# Fitting a helical minibinder to dihydroneopterin aldolase

How does a small protein grip a surface made largely of charges and exposed backbone? That is the problem posed by this site on 7,8-dihydroneopterin aldolase from Verrucomicrobiota. Acidic and basic side chains sit close together, nonpolar patches are small, and every polar group a binder covers needs compensation for the water it loses.

The target sequence: MDTVILNRIELMGSIGVAPEEKSSKQRYWITIELDADLRRSGETDQLEDTIDYAEVFKICEQQMQRSSVDLLEAFAEELAKRLLGRFSKTERVMVEILKPDAPVEGAFDSMGVRIVRRRSG

The starting minibinder, 71 residues long: NPEIERELRRAITFLRRHQRRRREVIRRLANARRAGSSAGHVRTLENELAEVTDSVGKLKAQVADLKRQLA

Backbone model:
Amino acid sequence: MDTVILNRIELMGSIGVAPEEKSSKQRYWITIELDADLRRSGETDQLEDTIDYAEVFKICEQQMQRSSVDLLEAFAEELAKRLLGRFSKTERVMVEILKPDAPVEGAFDSMGVRIVRRRSG
Amino acid sequence: NPEIERELRRAITFLRRHQRRRREVIRRLANARRAGSSAGHVRTLENELAEVTDSVGKLKAQVADLKRQLA
Repeated sequence: MDTVILNRIELMGSIGVAPEEKSSKQRYWITIELDADLRRSGETDQLEDTIDYAEVFKICEQQMQRSSVDLLEAFAEELAKRLLGRFSKTERVMVEILKPDAPVEGAFDSMGVRIVRRRSG
Repeated sequence: NPEIERELRRAITFLRRHQRRRREVIRRLANARRAGSSAGHVRTLENELAEVTDSVGKLKAQVADLKRQLA
């Protein structure tokens, strides 16, 4: 099983329960992995045979702009459902969402969630 | 009021992180211009600078208001 990867794309958004997180945008690092068989697209060199990662990126952008959820795992769930629905060739999606600028005291690189969802459950 | 004190600490933390990010974006924008980066890349950095600057302003106002509530 092969994988299409969007590695650590950066988007601005307002996900969080804290009032300042809802009123002030912060950056998020999003990693998407879509598991699919890529042999056919590698053989045909045809766009309709692959998963277009530029379209995946646009979906992530749109979901960040439209989402009103409070929890990162809720946002990740929404995104996973959209990606599975849009790309029928995908058997498994991994969504990782990290907050490098979370309003938590201390030294850290980032904090967040990673979920895995499968087409067949 | 311990709830307001917690909110103030959280807001100050968020403000400090945004101020750090704003400085980083300023540096990246200067570097991109010096390197002759694409107009699209420069515009992306300019948009991020505008958004983070707006957030810094909002957070400064929030911190000031919370300090008044504790006075």

The site includes a target loop from Pro100 to Phe108, a stretch from Ala18 to Gln26, and a strand surface carrying Glu10, Met12 and Arg27. The binder meets it with two helices. All structures and binding outcomes here come from prediction, and none has been measured. Each mutant is built on, and compared with, the best design so far, called the reference.

## Helix 1 and the target loop

Is changing binder arginine 17 to glycine beneficial, detrimental or neutral? In the starting design, this helix 1 residue lies against target Asp101 and Phe108 and hydrogen bonds to the backbone of Ala102, Val104 and Gly106.

It is predicted to be strongly detrimental, and the mutant cannot be placed on the target with confidence. Glycine has no side chain to reach into the loop, so the likely cost is the loss of both the packing and the hydrogen bonds.

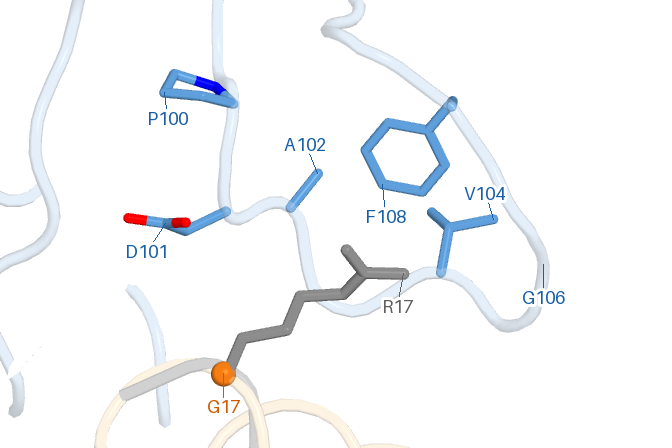
Arginine 17 to glycine, overlaid on the reference pose near target Asp101, Ala102 and Phe108, with the old side chain gray, the new residue orange and target residues blue. Dashes in these pictures mark polar contacts in a single prediction; the description keeps to bonds found in a majority of the models.

What happens to binding when threonine 13 goes to glycine and glutamate 48 to tyrosine? Binder Thr13 rests on target Pro103 and Val104, while Glu48, on helix 2, sits near the like charge of target Glu10.

Predicted binding strength decreases, and no reliable complex emerges. Glycine may cost both loop contact and helix stability, but its effect cannot be separated from the tyrosine's.

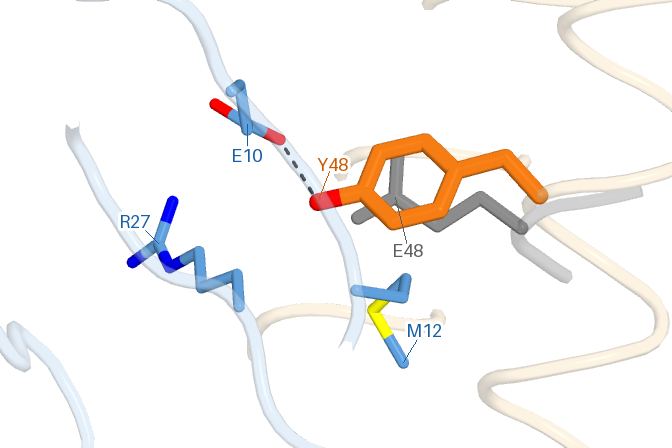
Glutamate 48 to tyrosine, with target Glu10, Met12 and Arg27.

Is it true that the binder falls behind the reference with phenylalanine 14 to glycine, arginine 17 to glutamate, glutamate 51 to serine and glutamine 62 to serine? Binder Phe14 nestles among target Glu20, Glu21, Gln26 and Pro103, and Arg17 holds the loop. On helix 2, Glu51 forms a salt bridge with target Lys25, and Gln62 hydrogen bonds to target Glu20.

True, it is predicted to bind far less well, with no trustworthy pose. An acid facing backbone carbonyls and target Asp101 is one plausible cause among several.

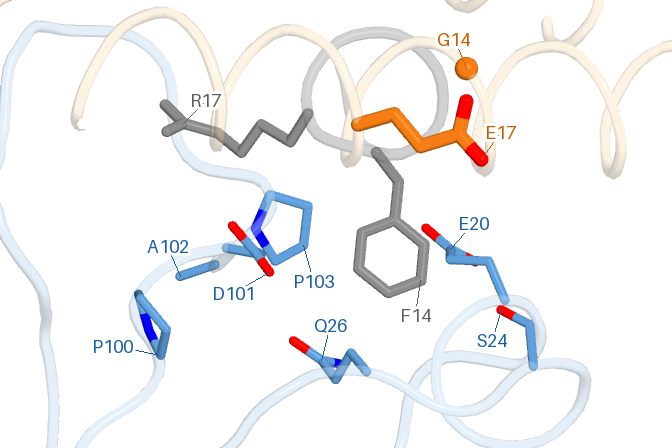
Arginine 17 to glutamate and phenylalanine 14 to glycine, with target Glu20, Gln26, Asp101 and Pro103.

Is a mutant with threonine 13 to methionine and phenylalanine 14 to valine worth pursuing? Both original residues touch target Pro103.

No, its computed binding is far worse, and its placement is uncertain. Valine is shorter than phenylalanine and less comfortable in a helix, while methionine may crowd the loop. Either could contribute.

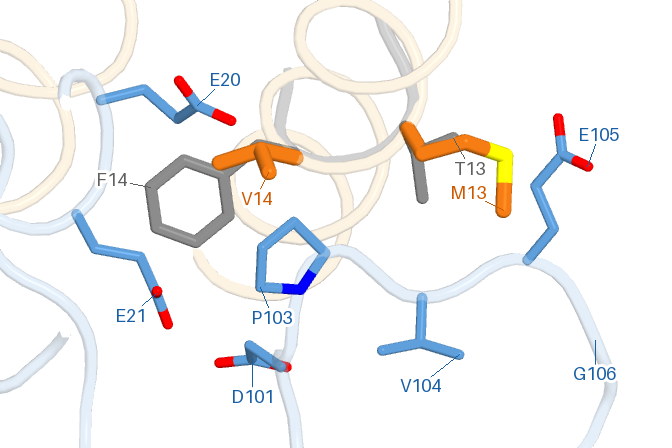
Phenylalanine 14 to valine and threonine 13 to methionine, overlaid on the reference pose near target Glu20, Pro103 and Val104.

## Across the face of both helices

Does binding rise with threonine 13 to isoleucine, arginine 21 to glutamate, serine 55 to glutamine and glutamine 62 to tyrosine? Binder Thr13 touches the loop, and Arg21 pairs with target Glu10 while lying against target Arg27. Binder Ser55 and Gln62 hydrogen bond to the target's Lys25 backbone and Glu20, respectively.

It doesn't; predicted binding falls sharply. There is no dependable structure to inspect, though the charge reversal near target Glu10 and the added bulk on helix 2 are both suspects.

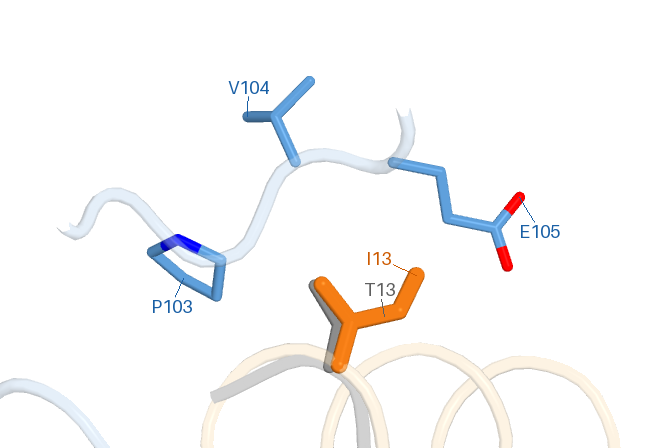
Threonine 13 to isoleucine, overlaid on the reference pose near target Pro103, Val104 and Glu105.

Are phenylalanine 14 to alanine and leucine 59 to isoleucine together helpful, harmful or neutral? Binder Phe14 fills the space between target Glu20 and Pro103, whereas Leu59 only grazes target Glu20 and Ser24.

The pair is predicted to be very harmful, leaving the binding geometry unresolved. Losing the ring seems a likelier cause than the conservative swap on helix 2, although this mutant does not separate them.

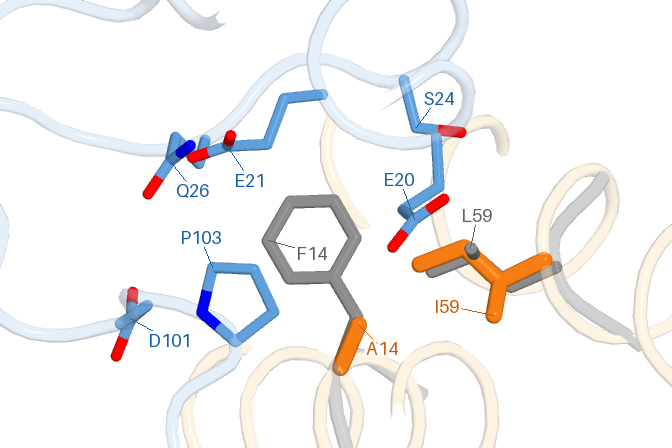
Phenylalanine 14 to alanine and leucine 59 to isoleucine, overlaid on the reference pose near target Glu20, Ser24 and Pro103.

How does binding respond to arginine 9 to glutamate, arginine 21 to valine, glutamate 51 to aspartate and serine 55 to glutamate? Binder Arg9 brushes target Glu105, Arg21 pairs with target Glu10, and Glu51 and Ser55 both engage target Lys25.

Modelled binding strength drops steeply, and no convincing pose is found. The binder becomes considerably more negative, which probably suits this acid-rich site poorly.

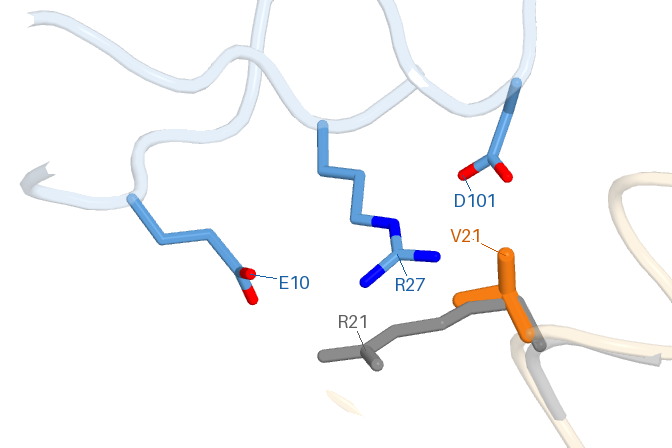
Arginine 21 to valine, overlaid on the reference pose near target Glu10, Arg27 and Asp101.

Is it true that glutamate 51 to aspartate, on its own, leaves the binder behind the reference? The original glutamate forms a salt bridge with target Lys25.

False; it is predicted to bind better and becomes the reference. Binder Asp51 keeps the salt bridge and also contacts target Met12. The shorter side chain may hold the same charge in a snugger position, with less flexibility to lose on binding.

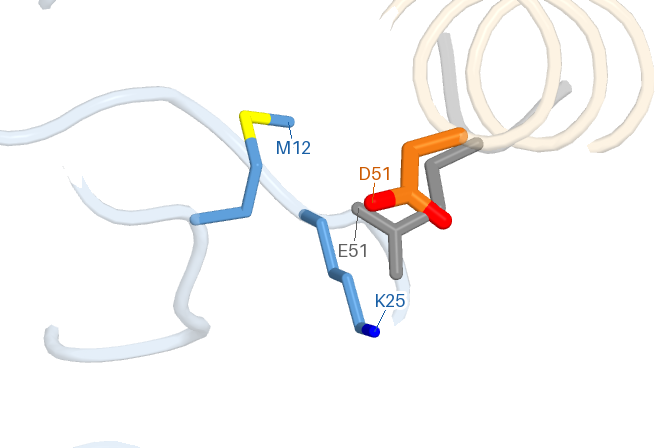
Glutamate 51 to aspartate, with target Met12 and Lys25.

Is phenylalanine 14 to serine worth taking further? The binder's ring sits against target Glu20, Glu21, Gln26 and Pro103.

No, binding is expected to be far worse, and the complex is no longer well defined. This single mutation isolates the position. A small hydroxyl probably cannot replace a broad ring that covers a proline and the carbon stems of nearby polar side chains.

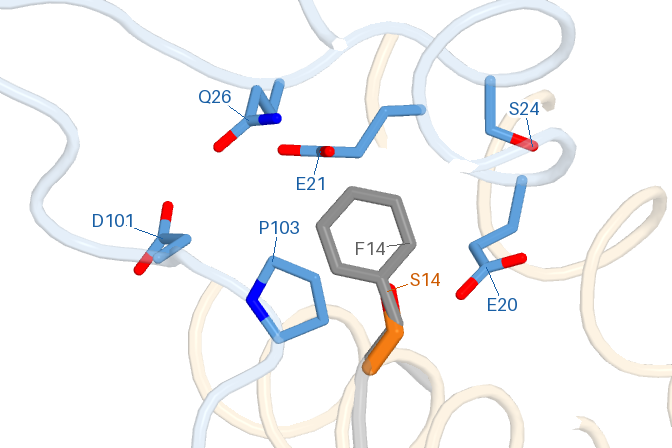
Phenylalanine 14 to serine, overlaid on the reference pose near target Glu20, Glu21, Gln26 and Pro103.

## Between the loop and the strands

Do arginine 17 to lysine and arginine 21 to tyrosine raise binding? Binder Arg17 bonds to the loop backbone, and Arg21 lies near both an opposite charge, target Glu10, and a like one, target Arg27.

They do in the prediction, and this mutant becomes the reference. Binder Lys17 keeps its contacts with target Asp101, Ala102 and Val104 but loses Gly106 and Phe108. Binder Tyr21 hydrogen bonds to target Glu10 and lies against both it and Arg27. Elsewhere, binder His18 meets target Gln26, and binder Arg28 pairs with target Glu10 while approaching target Arg27. Tyrosine plausibly relieves repulsion at position 21, so the gain need not mean that lysine is preferred at 17.

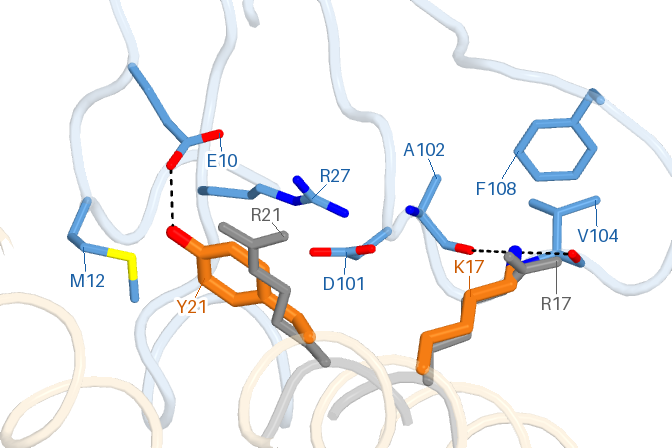
Arginine 17 to lysine and arginine 21 to tyrosine, with target Glu10, Arg27, Asp101 and Val104.

Is lysine 17 to arginine, combined with glutamate 48 to phenylalanine, beneficial, detrimental or neutral? Binder Lys17 touches target Asp101, Ala102 and Val104, and Glu48 still faces target Glu10.

It is predicted to be strongly beneficial, and both mutations carry forward. Binder Arg17 regains target Gly106 and Phe108, Phe48 settles onto target Glu10 and Met12, and Arg9 picks up contact with target Glu105. Arginine's broad, flat tip can span more backbone carbonyls than lysine's amine, while phenylalanine replaces a repelling charge with nonpolar surface. Both may contribute.

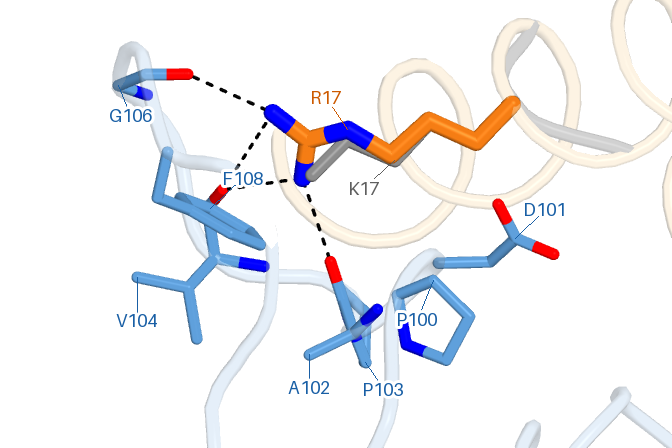
Lysine 17 to arginine, with target Asp101, Ala102, Val104, Gly106 and Phe108.

What is the impact of phenylalanine 14 to glutamine with phenylalanine 48 to histidine? In this reference, binder Phe14 touches target Glu20, Glu21, Gln26, Asp101 and Pro103, and Phe48 covers target Glu10 and Met12.

Computed binding strength decreases greatly. Binder Gln14 keeps target Pro103 and hydrogen bonds to the Asp101 backbone, but gives up the ring's other partners. Binder Arg10 stops packing against target Glu20, and binder Ser55 and Leu59 lose contact with target Ser24. Since His48 retains the old contacts, position 14 is the likelier source of the loss.

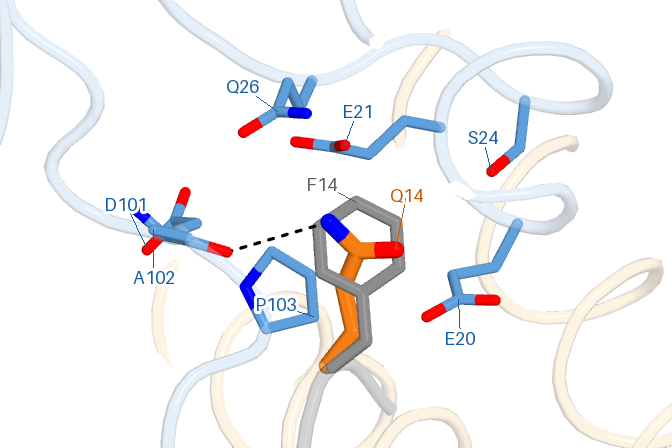
Phenylalanine 14 to glutamine, with target Glu20, Gln26, Asp101 and Pro103.

## Around target Glu20, Ser24 and Glu10

Is it true that binding suffers with glutamate 7 to glutamine, histidine 18 to threonine, leucine 59 to isoleucine and glutamine 62 to arginine? Binder Glu7 has no lasting contact here, and His18 bonds to the target's Lys25 backbone and touches its Gln26. Binder Leu59 rests on target Ser24, and Gln62 hydrogen bonds to target Glu20.

False; predicted binding improves, and all four mutations enter the reference. Binder Arg62 forms a salt bridge with target Glu20 and lies along Pro19. Binder Gln7 skims that same glutamate, Thr18 has no steady partner, and Ile59 stays on target Ser24. Binder Thr13 and Tyr21 gain contact with target Val104 and Met12, respectively, while Arg9 releases target Glu105 and Arg10 loses its packing against target Glu20. The new salt bridge is an appealing explanation, though it is not isolated.

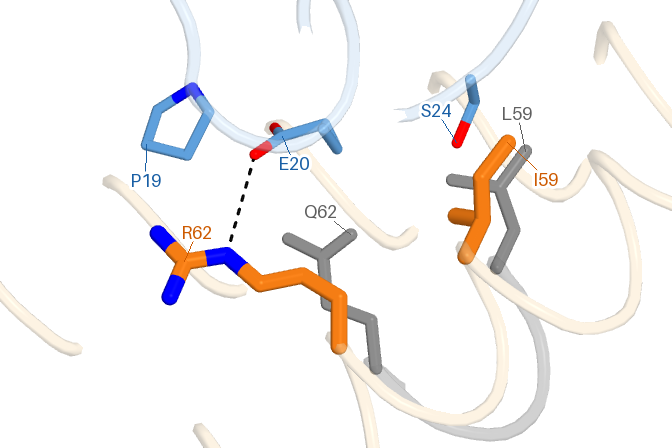
Glutamine 62 to arginine and leucine 59 to isoleucine, with target Pro19, Glu20 and Ser24.

Is it worth pursuing arginine 10 to valine, glutamate 24 to asparagine, arginine 28 to proline and phenylalanine 48 to asparagine? Binder Arg10 touches target Ala18 and Pro103 and pairs with Glu20. Binder Glu24 and Arg28 pair with target Arg27 and Glu10, respectively, and Phe48 covers target Glu10 and Met12.

No, modelled binding is far worse. Those salt bridges vanish, Val10 keeps only target Pro103, and Asn48 keeps only target Met12. Binder Thr13 slips off the loop and Phe14 loses target Glu21, although Arg9 and Tyr21 gain contact with target Glu105 and Glu10. Lost charge pairing probably matters, and proline may also distort helix 1.

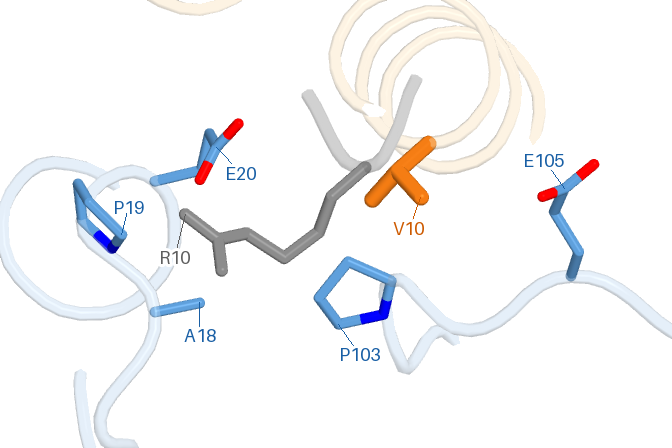
Arginine 10 to valine, with target Ala18, Glu20 and Pro103.

Does binding improve with arginine 28 to serine and arginine 62 to isoleucine? These binder arginines pair with target Glu10 and Glu20, respectively, and Arg62 also touches target Pro19.

It doesn't; predicted binding declines. Binder Ser28 makes no lasting contact, and Ile62 leans on target Glu20 without answering its charge. Binder Arg9 regains a salt bridge with target Glu105, while Thr13 loses target Val104. At least one of the removed charge pairs appears to be useful.

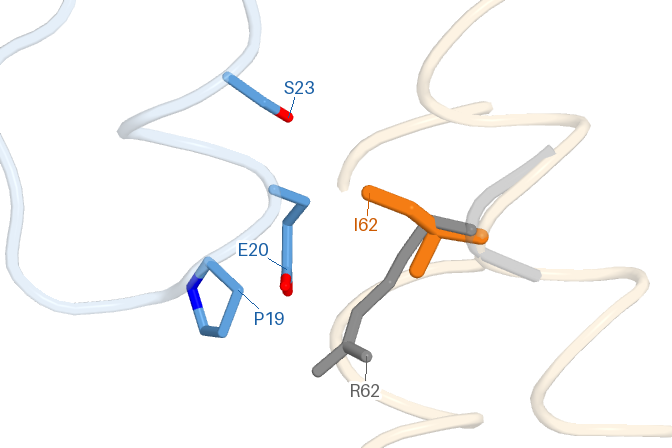
Arginine 62 to isoleucine, with target Pro19 and Glu20.

Are arginine 17 to valine and isoleucine 59 to glutamate beneficial, detrimental or neutral as a pair? Binder Arg17 reaches into the target loop, and Ile59 sits against target Ser24.

They are predicted to be highly detrimental. Binder Val17 touches only target Asp101, while Glu59 stays on target Ser24 and adds a hydrogen bond to it. Binder Arg10 and Thr13 lose target Pro103 and Val104, respectively. Valine's side chain cannot donate hydrogen bonds, which likely loosens the hold on the loop, though the added acid may share responsibility.

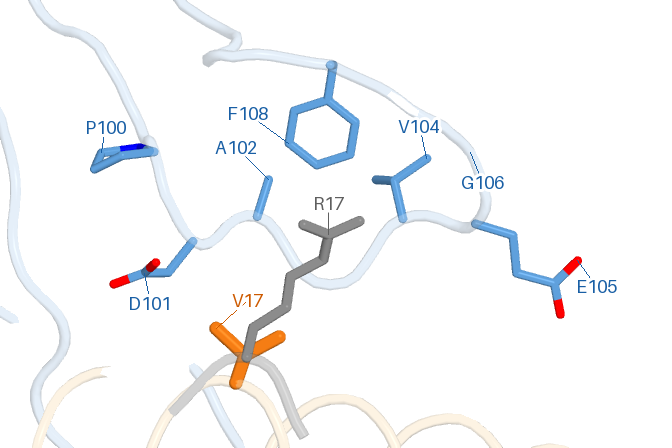
Arginine 17 to valine, with target Asp101, Ala102, Val104, Gly106 and Phe108.

## The whole interface

The best design of the series carries binder Gln7, Thr18, Tyr21, Phe48, Asp51, Ile59 and Arg62 in place of the starting residues. It is predicted to bind far better than the start, through a confidently modelled interface.

Its sequence: NPEIERQLRRAITFLRRTQRYRREVIRRLANARRAGSSAGHVRTLENFLADVTDSVGKIKARVADLKRQLA

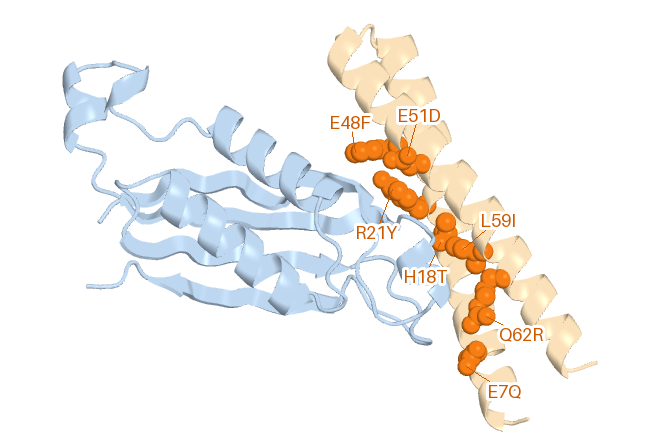
The final complex, with the target pale blue, the binder pale orange and the side chains that differ from the start as orange spheres.

At the center of the binder's face, the predictions favor Phe14, spreading its ring between target Glu20 and Pro103, and a long, positive hydrogen bond donor at position 17. Arginine engages the loop backbone most fully, though lysine appears tolerable.

Over the strands, they favor uncharged aromatics, binder Tyr21 and Phe48, with the short acid Asp51 beside target Lys25. Of these, only Asp51 is tested alone. Around that core, the preferred design matches charges: binder Arg10 and Arg62 with target Glu20, Arg20 with target Asp101, Glu24 with target Arg27, and Arg28 with target Glu10.

The predictions argue against small or polar replacements for Phe14, short or acidic side chains at position 17, and combinations that strip out salt bridges or add negative charge opposite the target's own acids.